# A nanobody against an SLT-domain transglycosylase

The target was a transglycosylase SLT domain-containing protein from Candidimonas sp. SYP-B2681, possibly one domain of a longer chain.

Target sequence: MASSDLEDEHGVRKEAITSYLAAKFNKDEETVREYVDLAWGEAEKHEGVSPELILAVVQKESGLRAGIKNKYGAQGLMQVVARWHPDKLHRRESLFDPSVNIRVGAEILQEYLTKAKNGLPGALKKYSGNSRGYVESIIRETKRLATIGNKAQDDQDEG

Starting nanobody (VHH), numbered sequentially rather than by an antibody scheme: DVQLVESGGGVVQPGGSLRLSCVASGYSDNLYIMGWYRQAPGKEREKVAHIFFFGYANYADSAKGRFTISRDESKNTVYLQMNSLRPEDTAAYYCRAIDYDTFETYWGQGTLVTVSS

In silico complex, binder last:
Amino acid sequence: MASSDLEDEHGVRKEAITSYLAAKFNKDEETVREYVDLAWGEAEKHEGVSPELILAVVQKESGLRAGIKNKYGAQGLMQVVARWHPDKLHRRESLFDPSVNIRVGAEILQEYLTKAKNGLPGALKKYSGNSRGYVESIIRETKRLATIGNKAQDDQDEG
Amino acid sequence: DVQLVESGGGVVQPGGSLRLSCVASGYSDNLYIMGWYRQAPGKEREKVAHIFFFGYANYADSAKGRFTISRDESKNTVYLQMNSLRPEDTAAYYCRAIDYDTFETYWGQGTLVTVSS
Repeated sequence: MASSDLEDEHGVRKEAITSYLAAKFNKDEETVREYVDLAWGEAEKHEGVSPELILAVVQKESGLRAGIKNKYGAQGLMQVVARWHPDKLHRRESLFDPSVNIRVGAEILQEYLTKAKNGLPGALKKYSGNSRGYVESIIRETKRLATIGNKAQDDQDEG
Repeated sequence: DVQLVESGGGVVQPGGSLRLSCVASGYSDNLYIMGWYRQAPGKEREKVAHIFFFGYANYADSAKGRFTISRDESKNTVYLQMNSLRPEDTAAYYCRAIDYDTFETYWGQGTLVTVSS
């Protein structure tokens, strides 16, 4: 197992969410575990962002595909548009790199939360460019991921 | 207007336990995050723990392994279970909430925790 999970208080949650997402998107568990670990690491840096929120966005934007780009220039796991966020990218970084993409995506989410007039719904509307149904989809999946992680933790604590 | 009322503070010996409660009212839909901060004499206020409405919790290093935050969504109440208390945990403890629809922050007036023999 990866050594980063040995003393992690969230290890059970991470594994449950990893297994769920890997099965849902027919992806290799080691690859999904990397994304889950990155989401946890970035969420700790931002008071308004949780790993479940990050992973809900990753699901909706890319279906966990790190190498995709759409016709509007959105790239990678969280579909970041580089030209709108030059202050968040170093010139040698690639948005196809999962660690870079999740870091920048989490930074964008926190920025929008801080600046949004309408809290979480407003931040998500801005992130999606007001895509219909996006806010509801993200909130629903955030809650689902949290439920999966909490249930796994509760099962472990019942000993 | 969101109002936060803390309770559960007191005087306890080292190694003891206390459970803080914070009840929220006056919000329109939901509170996105609720949490606990503390301020010891002569120090800046610092985060102890916070919890999102869907259950994800985050803890300061000083609280990990000893404190547990939980949330009763039916009553919009947040709890902080504090175990293995030390003299350095002595502080005023403040409830904080962030509104779901506005992302505005609200603070309680605080409850005192004193850990001494």

The site comprised the target's Glu47–Gly48–Val49–Ser50 loop, a second loop around Gly119, and neighbouring helices bearing Gln110, Leu113, Leu120, Thr142 and Ala146. All structures and binding outcomes came from computation, not laboratory measurement. Each design made paired substitutions in the working design, the best nanobody up to that point.

## CDR2 and the Gly48–Ser50 loop

The F52Y/F54S variant was predicted to bind far worse. The binder's Phe52 had rested on target Gly48, Val49 and Ser50, and its Phe54 on Ser50, Glu52, Thr142 and Ala146. No reliable pose emerged, but serine was plausibly too small to replace a ring spanning loop and helix.

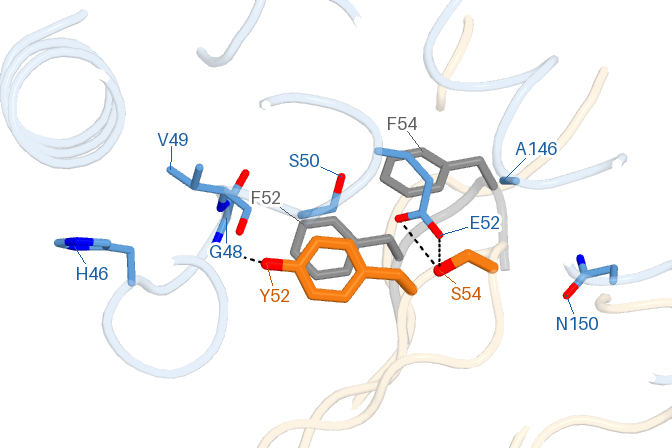
F52Y and F54S near target Gly48, Ser50 and Ala146, with old side chains gray, new ones orange and target residues blue. Throughout, dashed lines are the polar contacts of just the one model drawn; the text follows the consensus of the predictions, so the two can differ.

For F52L with N58D, the computed verdict was a large loss, again without a dependable pose. Leucine removed the flat ring lying against the target loop, while aspartate put negative charge where the binder's Asn58 had grazed target Glu44. Either could have been responsible.

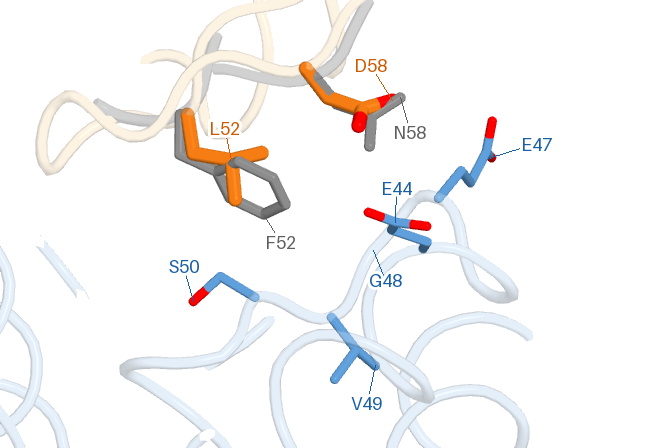
F52L and N58D, laid onto the earlier pose, near target Glu44, Gly48 and Ser50.

## CDR3 and the Gln110–Pro121 surface

D101Y with F103Y was a predicted gain and became the working design. The binder's Tyr101 kept the aspartate's backbone hydrogen bond to target Gly119 and added packing on Pro121. Its Tyr103 retained the phenylalanine's contacts with target Gly48 and Leu113, reached Thr114 and hydrogen-bonded to Gln110. Both rings apparently extended the interface, though their contributions were not separated.

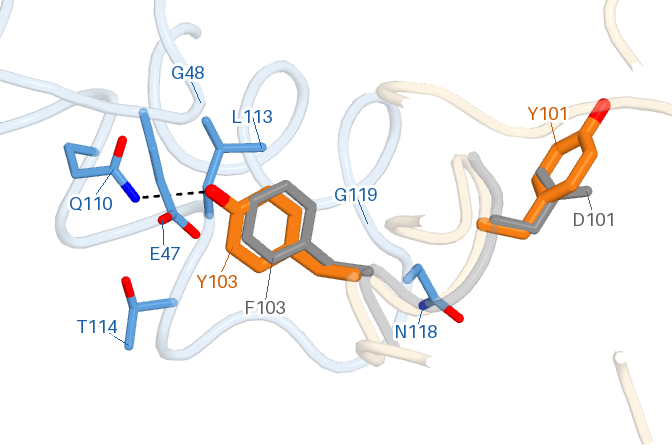
D101Y and F103Y near target Gln110, Leu113, Thr114 and Gly119.

Modelled binding for R96I with Y103A was far weaker than for the working design. Isoleucine could not reproduce the salt bridge from binder Arg96 to target Glu47, and alanine gave up the tyrosine's packing and hydrogen bond, merely brushing Gly119. The binder's His50 also lost contact with Glu47.

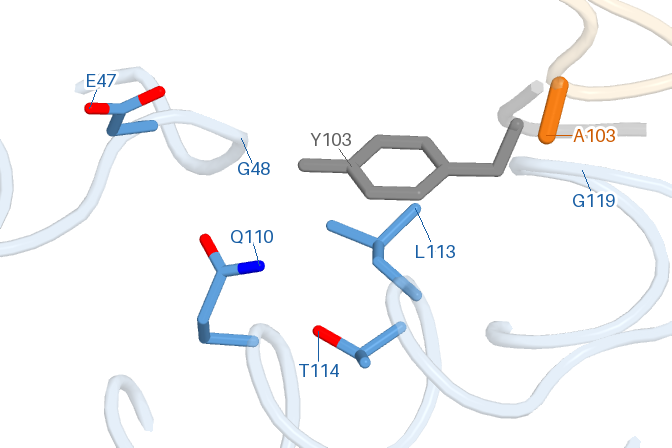
Y103A near target Gly48, Gln110, Leu113 and Thr114.

## Aromatic side chains of CDR2 and CDR3

Y56N and Y103A, placed in the working design, shifted predicted binding sharply downward and left the pose uncertain. The binder's Tyr56 had covered target His10, Trp40, Ser50 and Pro51. Shrinking both tyrosines probably stripped packing from separate parts of the interface.

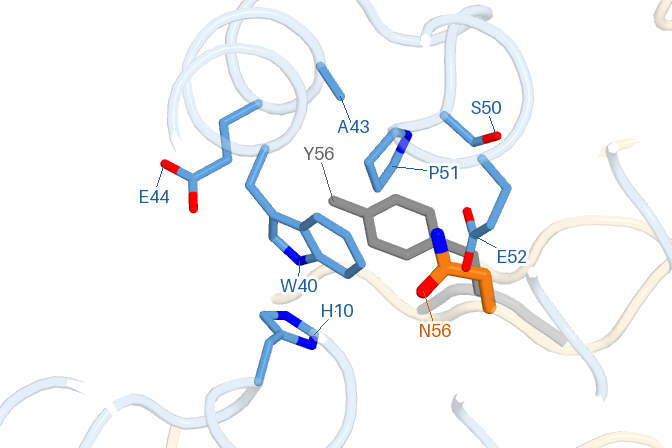
Y56N, laid onto the earlier pose, near target His10, Trp40, Ser50 and Pro51.

The F53Y/F54D variant was also expected to bind far worse, and could not be placed with confidence. The binder's Phe53 had leaned on target Lys143, which a tyrosine might still do. Aspartate at 54 was the likelier culprit, since it removed a ring and would bring negative charge close to target Glu52.

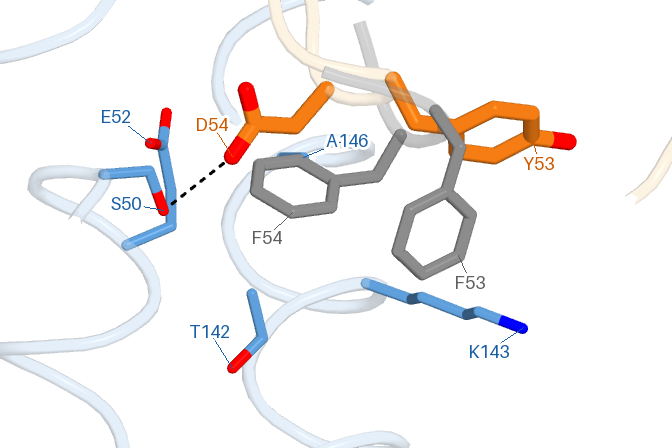
F53Y and F54D near target Glu52, Thr142, Lys143 and Ala146.

With F54Y and A57T, predicted binding held steady, and neither was carried forward. The binder's Tyr54 preserved the phenylalanine's packing and hydrogen-bonded to target Ser50 and, through backbone, to Asn150. Binder residue 57 only skimmed target His10, before and after. The added hydrogen bonds brought no evident benefit.

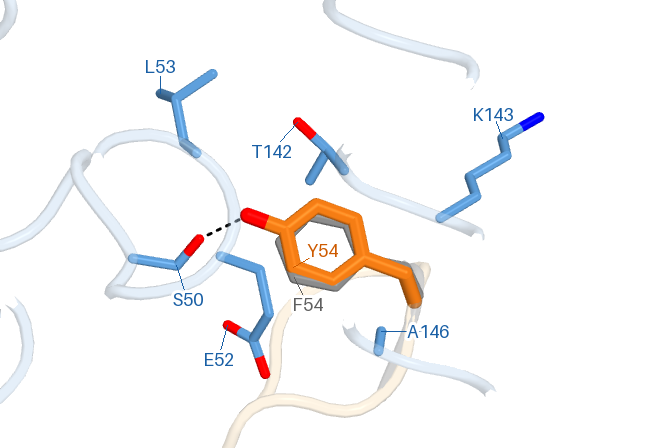
F54Y near target Ser50, Glu52, Thr142 and Ala146.

F54Y with Y103F amounted to a large computed loss. The binder's Tyr54 again bonded to target Ser50, although it no longer packed on Glu52. Its Phe103 kept the tyrosine's packing but could not bond to target Gln110. Because F54Y had been tolerated in the preceding design, the missing hydroxyl at 103 was the leading suspect.

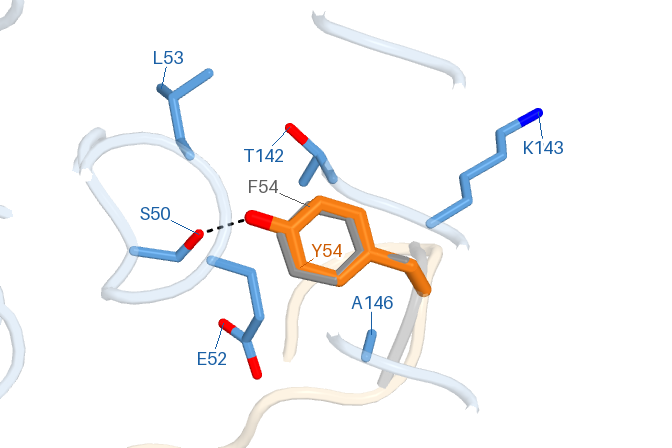
F54Y near target Ser50, Glu52, Leu53 and Thr142.

Predicted affinity for F54H with Y103W fell below that of the working design. The binder's His54 traded packing on target Ser50 for hydrogen bonds to Ser50 and Glu52. Its Trp103 still covered target Gly48 and Leu113 but lost Thr114 and Gln110, suggesting that greater bulk was no substitute for tyrosine's shape and hydroxyl.

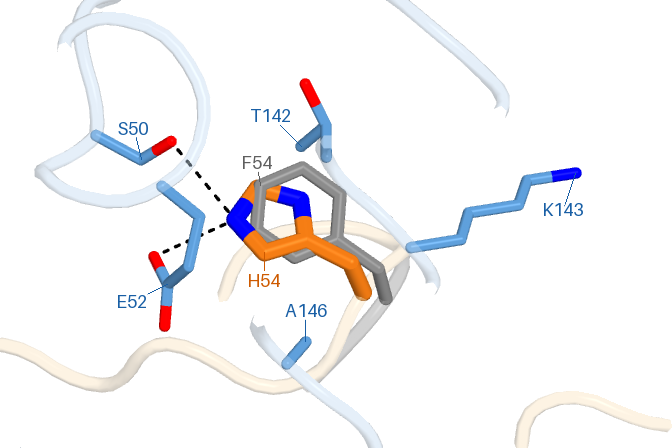
F54H near target Ser50, Glu52, Thr142 and Ala146.

F52Y and Y59W left modelled binding about where it was and were not retained. The binder's Tyr52 exchanged packing on target Val49 for hydrogen bonds to the Gly48 and Val49 backbone, while Trp59 lay on Glu9 as tyrosine had. Among other shifts, binder Tyr103 switched its hydrogen bond from target Gln110 to the Glu47 backbone, so Gln110 was apparently not an obligatory partner. This tolerance of F52Y pointed to F54S as the source of the first design's predicted loss.

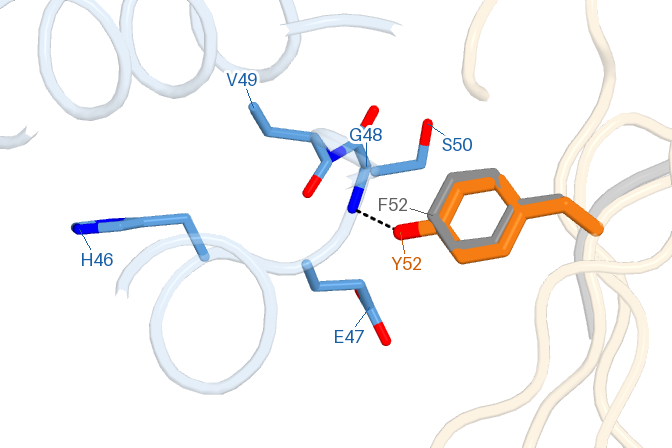
F52Y near target Glu47, Gly48, Val49 and Ser50.

## CDR1 beside Gly48 and Leu120

The Y32M/I33T variant was predicted to bind far worse, with no trustworthy pose. The binder's Tyr32 had packed on target Gly48 and Leu120 and hydrogen-bonded to the Gly48 backbone. Its Ile33 had hardly touched the target, so the polar threonine may have acted by disturbing the nanobody's own packing, although methionine's flexibility could also have mattered.

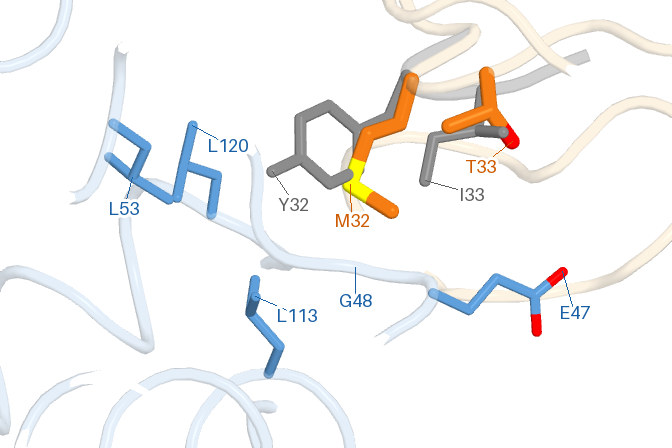
Y32M and I33T near target Glu47, Gly48 and Leu120.

For Y32N with Y103R, the computed verdict was another steep decline, and the pose was unresolved. Both binder rings flanking target Gly48 were gone. A short amide and a charged chain presumably suited the nonpolar surfaces of target Leu120 and Leu113 poorly.

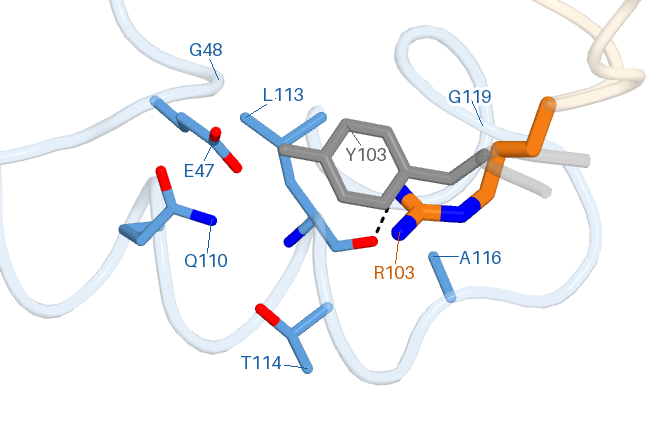
Y103R near target Gly48, Gln110, Leu113 and Thr114.

## Around Leu120 and Glu47

F54W with T105P was a predicted gain and became the working design. The binder's Trp54 kept contact with target Ser50, Thr142 and Ala146, gave up Glu52, reached Leu120 and hydrogen-bonded to Ser50. Binder residue 105 made no lasting contact in either form, but proline may have stiffened CDR3. The binder's Tyr37 and Ile98 also engaged target Glu47. The larger indole offered a plausible explanation, though neither substitution was tested alone.

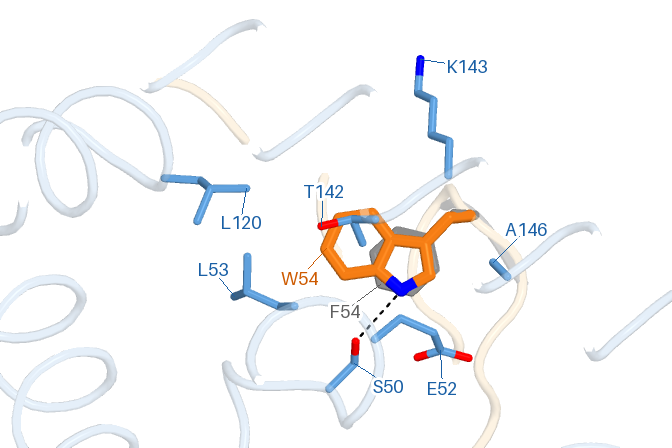
F54W near target Ser50, Leu120, Thr142 and Ala146.

Modelled binding for I98G with Y100G was far below that of the working design. The glycines lost the packing of binder Ile98 on target Glu47 and of binder Tyr100 on Leu120 and Pro121, along with the backbone bond to Leu120. The hydrogen bonds of binder Tyr101 and Tyr103 vanished too, suggesting that the whole loop had loosened.

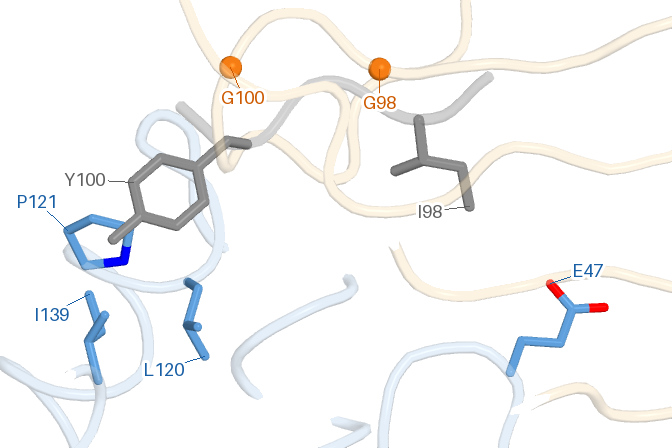
I98G and Y100G near target Glu47, Leu120 and Pro121.

Y32L and I33V left predicted binding essentially unchanged and were not kept. The binder's Leu32 lost the tyrosine's hydrogen bond and only grazed target Gly48 and Leu120, while Val33 stayed peripheral. Tyr32 was therefore apparently dispensable in this setting, and the contacts did not explain why this pair fared so differently from Y32M/I33T.

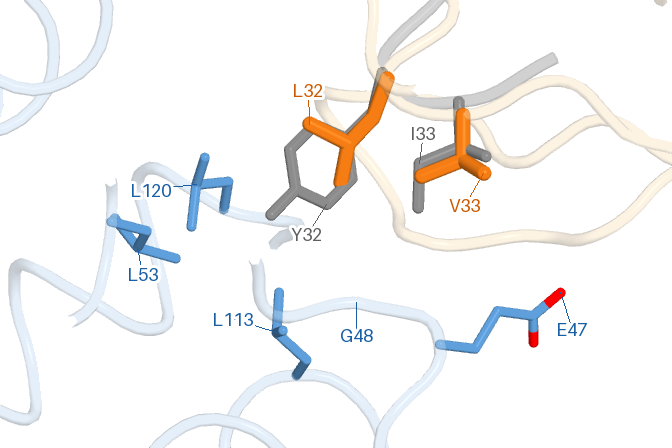
Y32L and I33V near target Glu47, Gly48 and Leu120.

## The assembled interface

The best design carried F54W, D101Y, F103Y and T105P. It was predicted to bind far better than the starting nanobody, with a confidently modelled interface.

Final sequence: DVQLVESGGGVVQPGGSLRLSCVASGYSDNLYIMGWYRQAPGKEREKVAHIFFWGYANYADSAKGRFTISRDESKNTVYLQMNSLRPEDTAAYYCRAIDYYTYEPYWGQGTLVTVSS

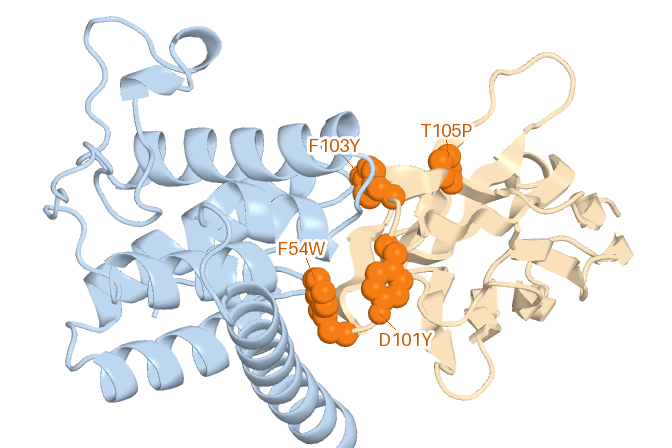
The final complex, with the target pale blue, the binder pale orange and side chains that differ from the start as orange spheres.

The predictions favored an aromatic CDR2: phenylalanine or tyrosine at binder position 52 against the target's Gly48–Ser50 loop, a large ring at 54 (tryptophan in the best design) reaching Leu120, Thr142 and Ala146, and retention of Phe53 and Tyr56. In CDR3 they favored Arg96 and Ile98 beside target Glu47, tyrosines at 100 and 101 packing on Pro121 and pairing with the Gly119–Leu120 backbone, and tyrosine at 103 covering Leu113 with its hydroxyl available for bonding.

They disfavored designs with small or acidic residues at 54, glycines at 98 and 100, or any tested replacement of Tyr103. Extra hydrogen bonds did not reliably improve predicted binding, and the gains came with broader aromatic packing. Because substitutions came in pairs, each single-position preference remained an inference.